Single-residue changes in a nanobody against a Clostridioides amidase

Target, N-acetylmuramoyl-L-alanine amidase from Clostridioides (possibly one domain of it): MYKHTIVYDGEVDKIPATVLGWGYGSNKILICNIKDYVPGRTENLYVVVGGACEKIGSITKENYTMIKGSDRFDTLYKVLDFINR

Starting binder, a nanobody (VHH): QGQLVESGGGLVQPGGSLRLSCADAGSTSRISVKAWYRQAPGKERELVARIFLEDFIDYADFVKGRFTISRDNAKSTLYLQMNSLKPEDTAMYYCARFDFRGRRRIAYWGQGTRVTVSA

The site is mostly helical. It combines hydrophobic and aromatic target residues (I15, P16, V19, W22, F73, L76, Y77 and L80) with polar ones (D71, R72, D81 and N84). In the starting design, the binder's CDR1 loop meets target W22, F73 and Y77, CDR2 covers the area around target I15 and F73, and CDR3 runs from target Y77 to R85. Both chains are numbered sequentially, without an antibody numbering scheme. All structures and outcomes described here are computed predictions, not experimental measurements. Each design alters the binder and is compared with the running best, initially the starting sequence.

R103H, in CDR3, is predicted to be neutral. Histidine rests against target R85 just as arginine does, which suggests that this contact has no particular need for a long, positively charged side chain. The starting design remains the running best.

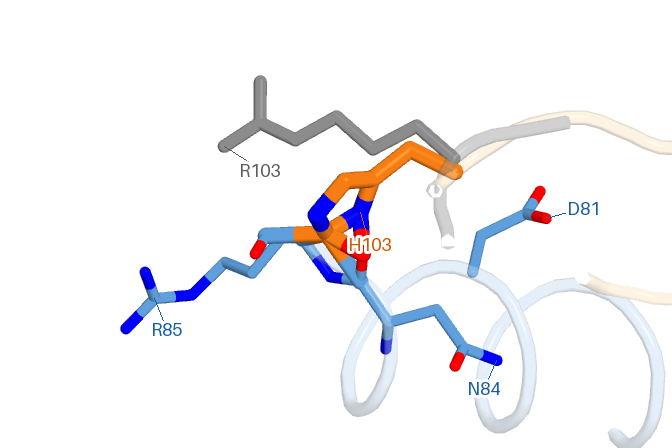
Binder change R103H, with the old side chain in gray, the new one in orange and target D81, N84 and R85 in blue. Only one of the repeated predictions is pictured each time, with dashes for its possible hydrogen bonds; a bond that most other predictions lack is treated as absent in the text.

With I31L, in CDR1, predicted affinity rises. Isoleucine only grazes target W22 and L80, whereas leucine settles against W22, and binder F100 gains a backbone hydrogen bond to target N84. The two side chains are the same size, so the benefit may come from shape or from a small adjustment of the whole interface. This design becomes the running best.

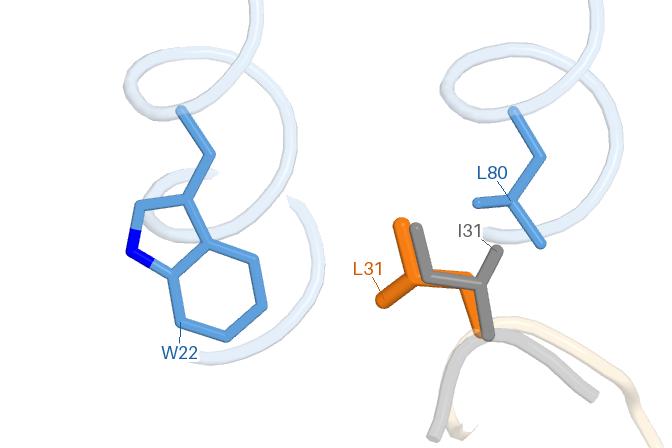
Binder change I31L beside target W22 and L80.

V33I, also in CDR1, is predicted to destabilize the complex. Valine sits against target F73 and Y77, and isoleucine keeps those contacts while reaching target L76 and L80. Touching more of the target does not help here, possibly because the added carbon crowds a space that valine already fills. Valine stays.

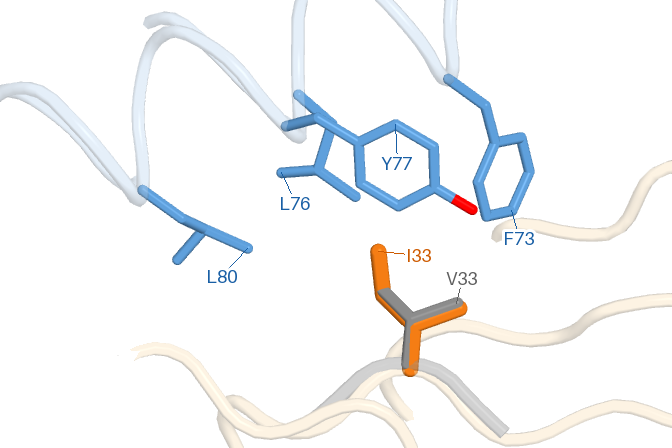
Binder change V33I among target F73, L76, Y77 and L80.

L31T leaves predicted affinity about the same. Threonine keeps leucine's contact with target W22 and also meets target L80. It is polar and, like the original isoleucine, branched next to the backbone, so neither hydrophobicity nor branching alone explains this position. What leucine and threonine share is firmer contact with the target tryptophan. The running best keeps leucine.

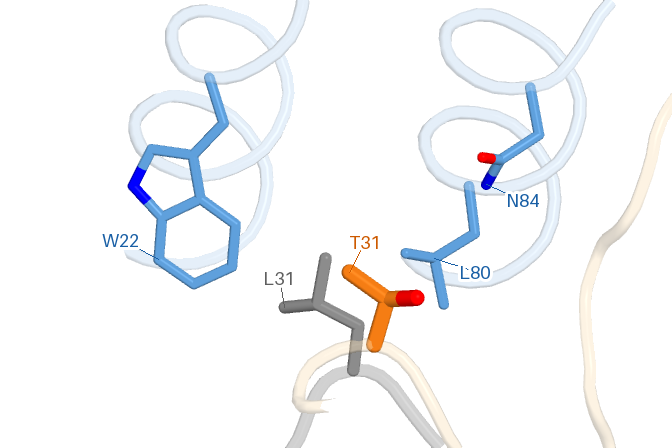
Binder change L31T with target W22, L80 and N84.

For L53I, in CDR2, predicted affinity falls sharply. Leucine only brushes target W22 in the running best, yet the isoleucine design cannot be placed reliably on the target. So light a contact does not explain the loss, although branching near the backbone might disturb the loop. The change is dropped.

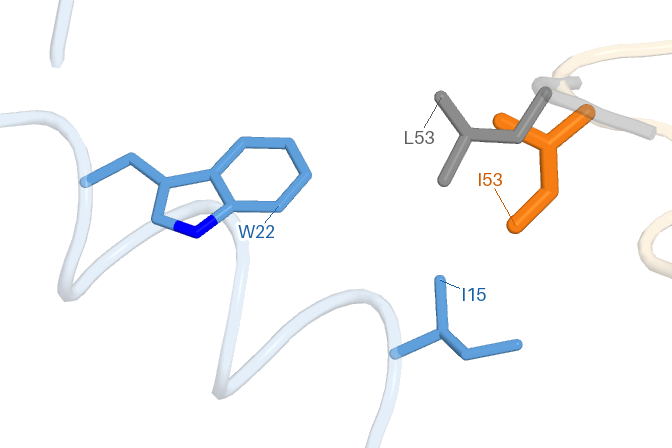
Binder change L53I near target I15 and W22.

I51N, in the same loop, is predicted to be strongly deleterious. Isoleucine has only marginal contact with target F73, and with asparagine no dependable bound arrangement emerges. One possibility is that the hydrophobic side chain supports CDR2 from within the nanobody, a role that a polar amide would fill poorly. Isoleucine is retained.

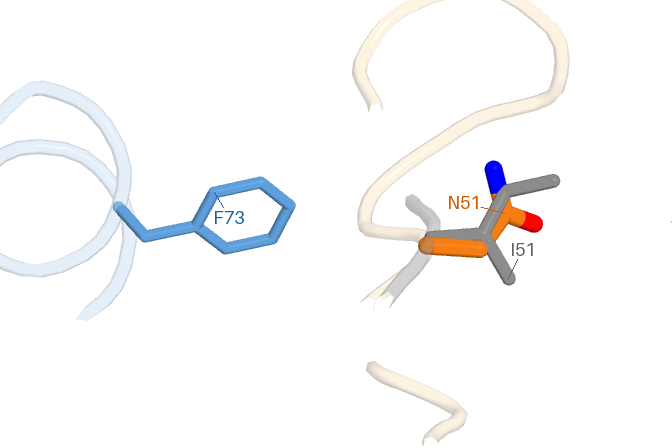
Binder change I51N, overlaid on the earlier design's pose, with target F73.

F100I, in CDR3, lowers predicted affinity. Phenylalanine lies against target Y77 and L80 and makes a backbone hydrogen bond to target N84, while isoleucine keeps only the L80 contact. Binder R50 also loses its hydrogen bond to target Y77, and a new salt bridge between binder D58 and target R72 apparently fails to compensate. The ring seems to span a surface that the smaller side chain cannot, and it stays in the running best.

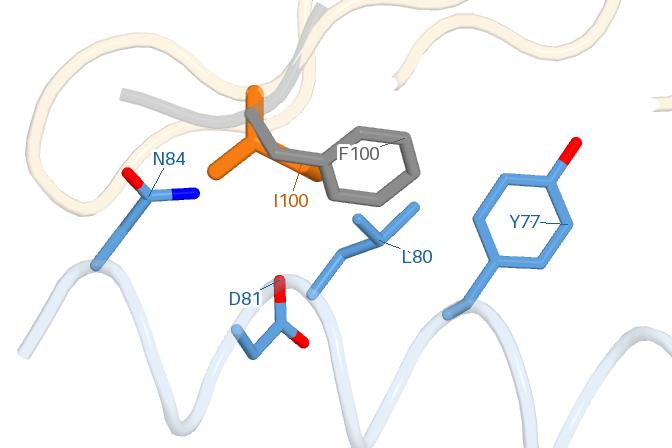
Binder change F100I with target Y77, L80, D81 and N84.

F52N, in CDR2, is predicted to destabilize the complex severely. Phenylalanine occupies a hydrophobic patch formed by target I15, V19, F73 and L76, and the asparagine design has no well-defined position on the target. A small polar residue probably leaves this patch poorly covered. The running best is unchanged.

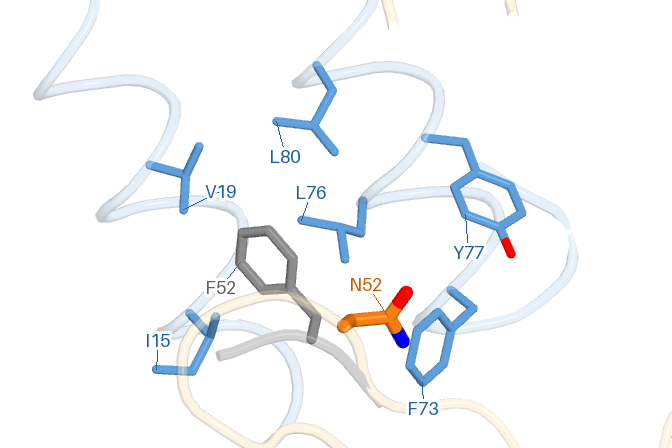
Binder change F52N, overlaid on the earlier design's pose, among target I15, V19, F73, L76, Y77 and L80.

F56K, further along CDR2, brings a large fall in predicted affinity. The ring contacts target I15, P16, R72, F73 and L76, whereas lysine yields no trustworthy model of the complex. It would put a positive charge on a largely nonpolar surface beside target R72, which plausibly adds repulsion to the loss of packing. Phenylalanine is kept.

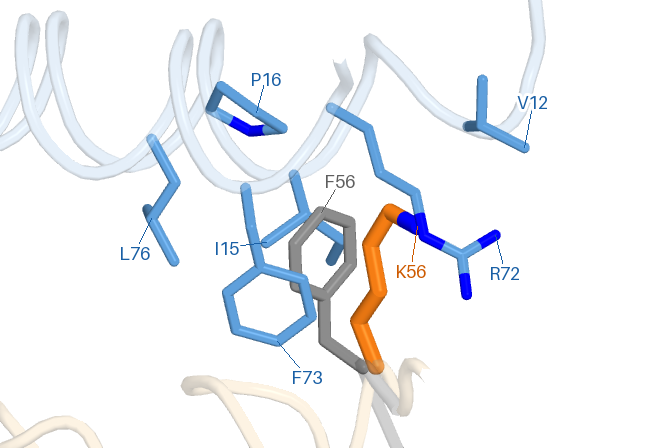
Binder change F56K, overlaid on the earlier design's pose, with target V12, I15, P16, R72, F73 and L76.

R105N, in CDR3, is predicted to be deleterious. Arginine lies along target Y77 and forms a salt bridge with target D81. Asparagine makes no lasting contact with the target, presumably because it lacks both the reach and the charge. The change is not carried forward.

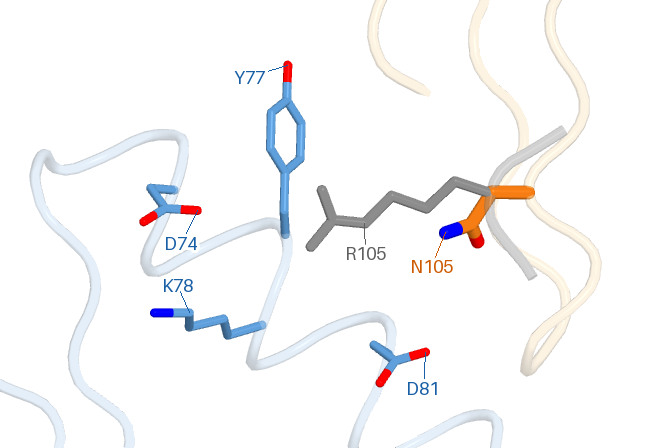
Binder change R105N facing target D74, Y77, K78 and D81.

G102R, in the same loop, is predicted to stabilize the complex. Glycine and arginine both form a main-chain hydrogen bond with the backbone of target N84, and binder R103 now forms one as well. The new side chain has no target contact of its own, so the gain may reflect a less flexible loop once glycine is replaced. The running best now carries I31L+G102R.

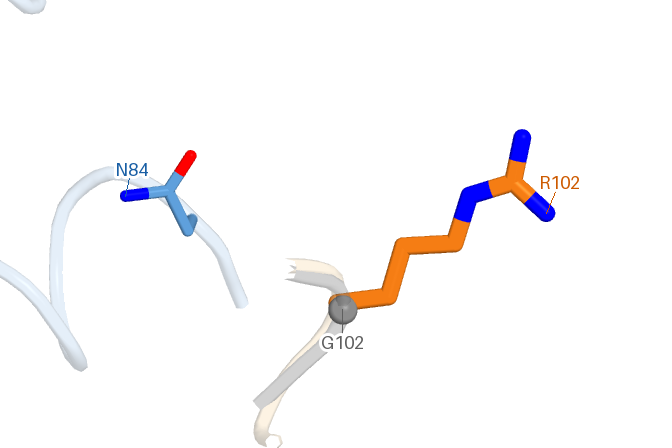
Binder change G102R next to target N84.

With F100P, predicted affinity falls. Proline gives up the ring's packing against target Y77 and L80 and the backbone hydrogen bond to target N84, leaving only glancing contact with the latter two. Binder R50 also loses its hydrogen bond to target Y77, binder F52 its contact with target L80, and binder R102 its backbone bond to target N84. As with F100I, removing the ring appears to loosen neighboring interactions. Phenylalanine remains.

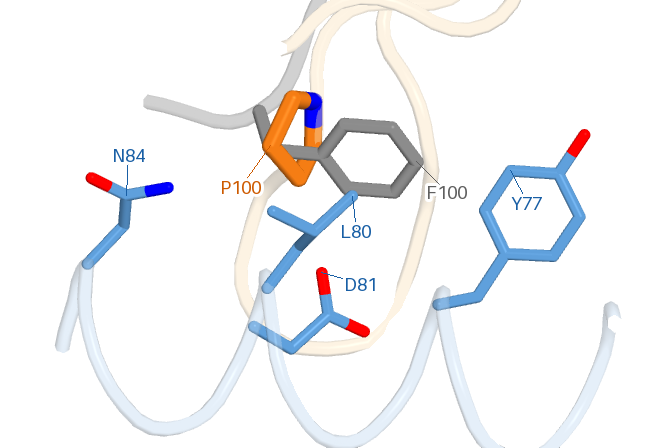
Binder change F100P with target Y77, L80, D81 and N84.

R101K, in CDR3, makes no appreciable difference to predicted affinity. Both residues only skim target N84, and both are long and positively charged, so the interface probably sees little change. The running best keeps arginine.

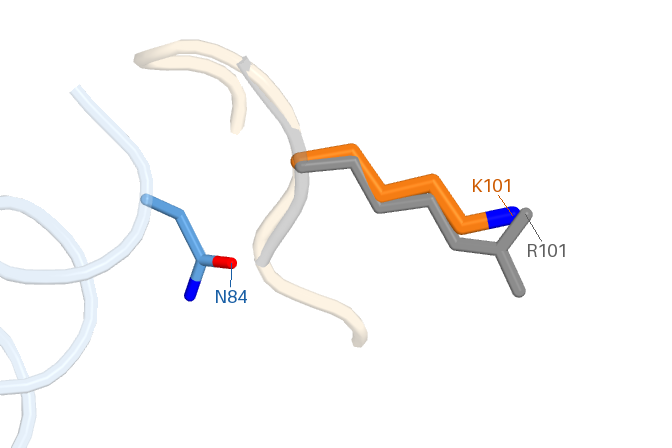
Binder change R101K near target N84.

R50F, in CDR2, is predicted to be highly deleterious. Arginine leans on target F73 and hydrogen bonds to target Y77, while the phenylalanine design finds no reliable binding position. A rigid ring cannot supply that hydrogen bond and may fit badly where a flexible chain lies, even among aromatic neighbors. Arginine stays.

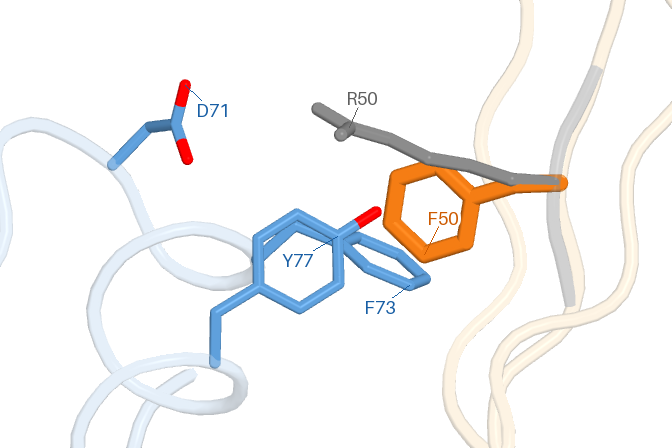
Binder change R50F, overlaid on the earlier design's pose, with target D71, F73 and Y77.

V33L is predicted to destabilize the complex. Leucine touches target F73 and Y77 as valine does, but binder F52 loses contact with target F73 and L80, and binder R102 loses its backbone bond to target N84. Together with V33I, this suggests that extra bulk here disturbs the surrounding fit. Valine is again retained.

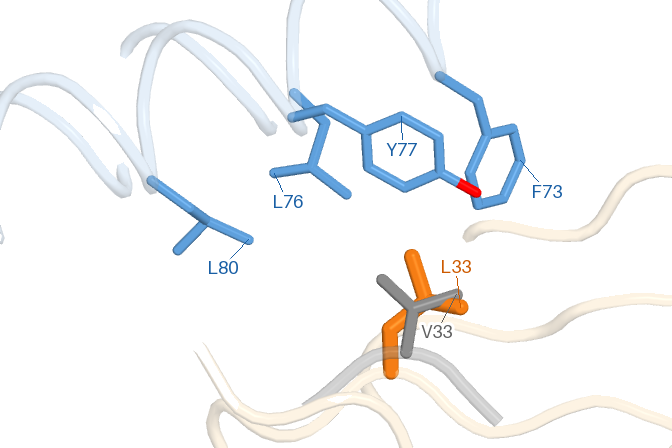
Binder change V33L among target F73, L76, Y77 and L80.

F98K, in CDR3, is predicted to be beneficial. Phenylalanine has no persistent target contact, and lysine only just reaches target Y77. Meanwhile, binder R102 and R103 lose their backbone hydrogen bonds with target N84, so the contacts do not account for the improvement. The change joins I31L+G102R in the running best.

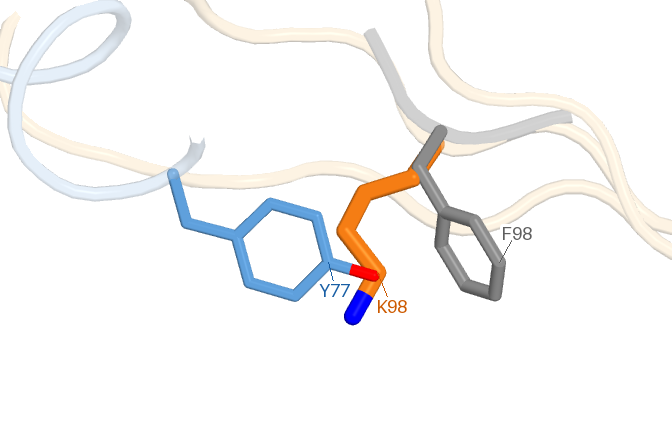
Binder change F98K beside target Y77.

With F56Q, predicted affinity falls. Glutamine keeps contact with target I15 and hydrogen bonds to target R72, but gives up the ring's packing against target P16, R72, F73 and L76. Binder V33 loses contact with target F73 and binder F52 with target I15, although binder R102 regains its backbone bond to target N84. As with lysine at this position, a polar side chain seems a poor substitute for broad nonpolar coverage. The change is not kept.

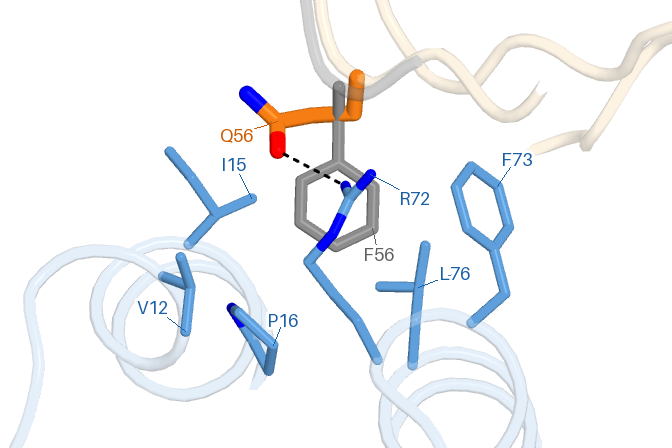
Binder change F56Q with target V12, I15, P16, R72, F73 and L76.

The best design overall is I31L+F98K+G102R. Its predicted affinity is far higher than that of the starting design, and its interface is modelled with moderate confidence.

Its sequence: QGQLVESGGGLVQPGGSLRLSCADAGSTSRLSVKAWYRQAPGKERELVARIFLEDFIDYADFVKGRFTISRDNAKSTLYLQMNSLKPEDTAMYYCARKDFRRRRRIAYWGQGTRVTVSA

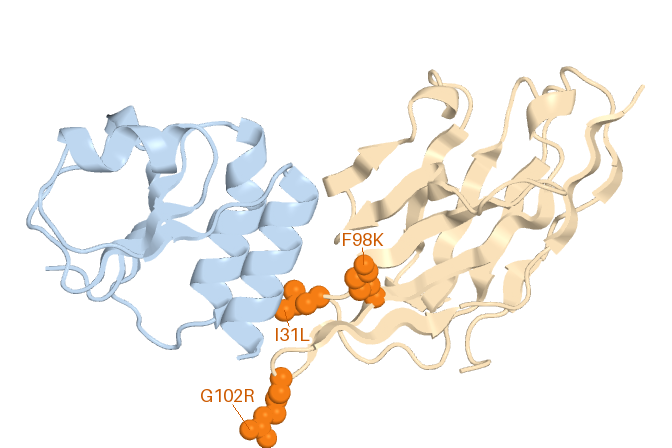
The whole final complex, with the target in pale blue, the binder in pale orange and the side chains changed by I31L+F98K+G102R as orange spheres.

Against this target, the predictions favor a binder that covers the hydrophobic helical surface with aromatic rings. In the best design, binder F52 meets target I15, V19, L76 and L80, binder F56 covers the patch around target P16 and F73, and binder F100 spans target Y77 and L80. Long side chains with polar tips complement them: binder R50 hydrogen bonds to target Y77, and binder R105 pairs with target D81. Aliphatic shape also matters, with valine preferred at binder position 33, leucine at 53 and isoleucine at 51. At binder position 31, leucine or threonine suits target W22.

In CDR3, the predictions favor lysine at 98 and arginine at 102, although neither makes a firm side-chain contact, and they tolerate R101K and R103H. They disfavor polar replacements at binder positions 51, 52 and 56, extra bulk at 33, isoleucine at 53, phenylalanine at 50, loss of the ring at 100 and a short neutral residue at 105. An added contact or hydrogen bond does not by itself raise predicted affinity, especially when it comes at the expense of aromatic packing.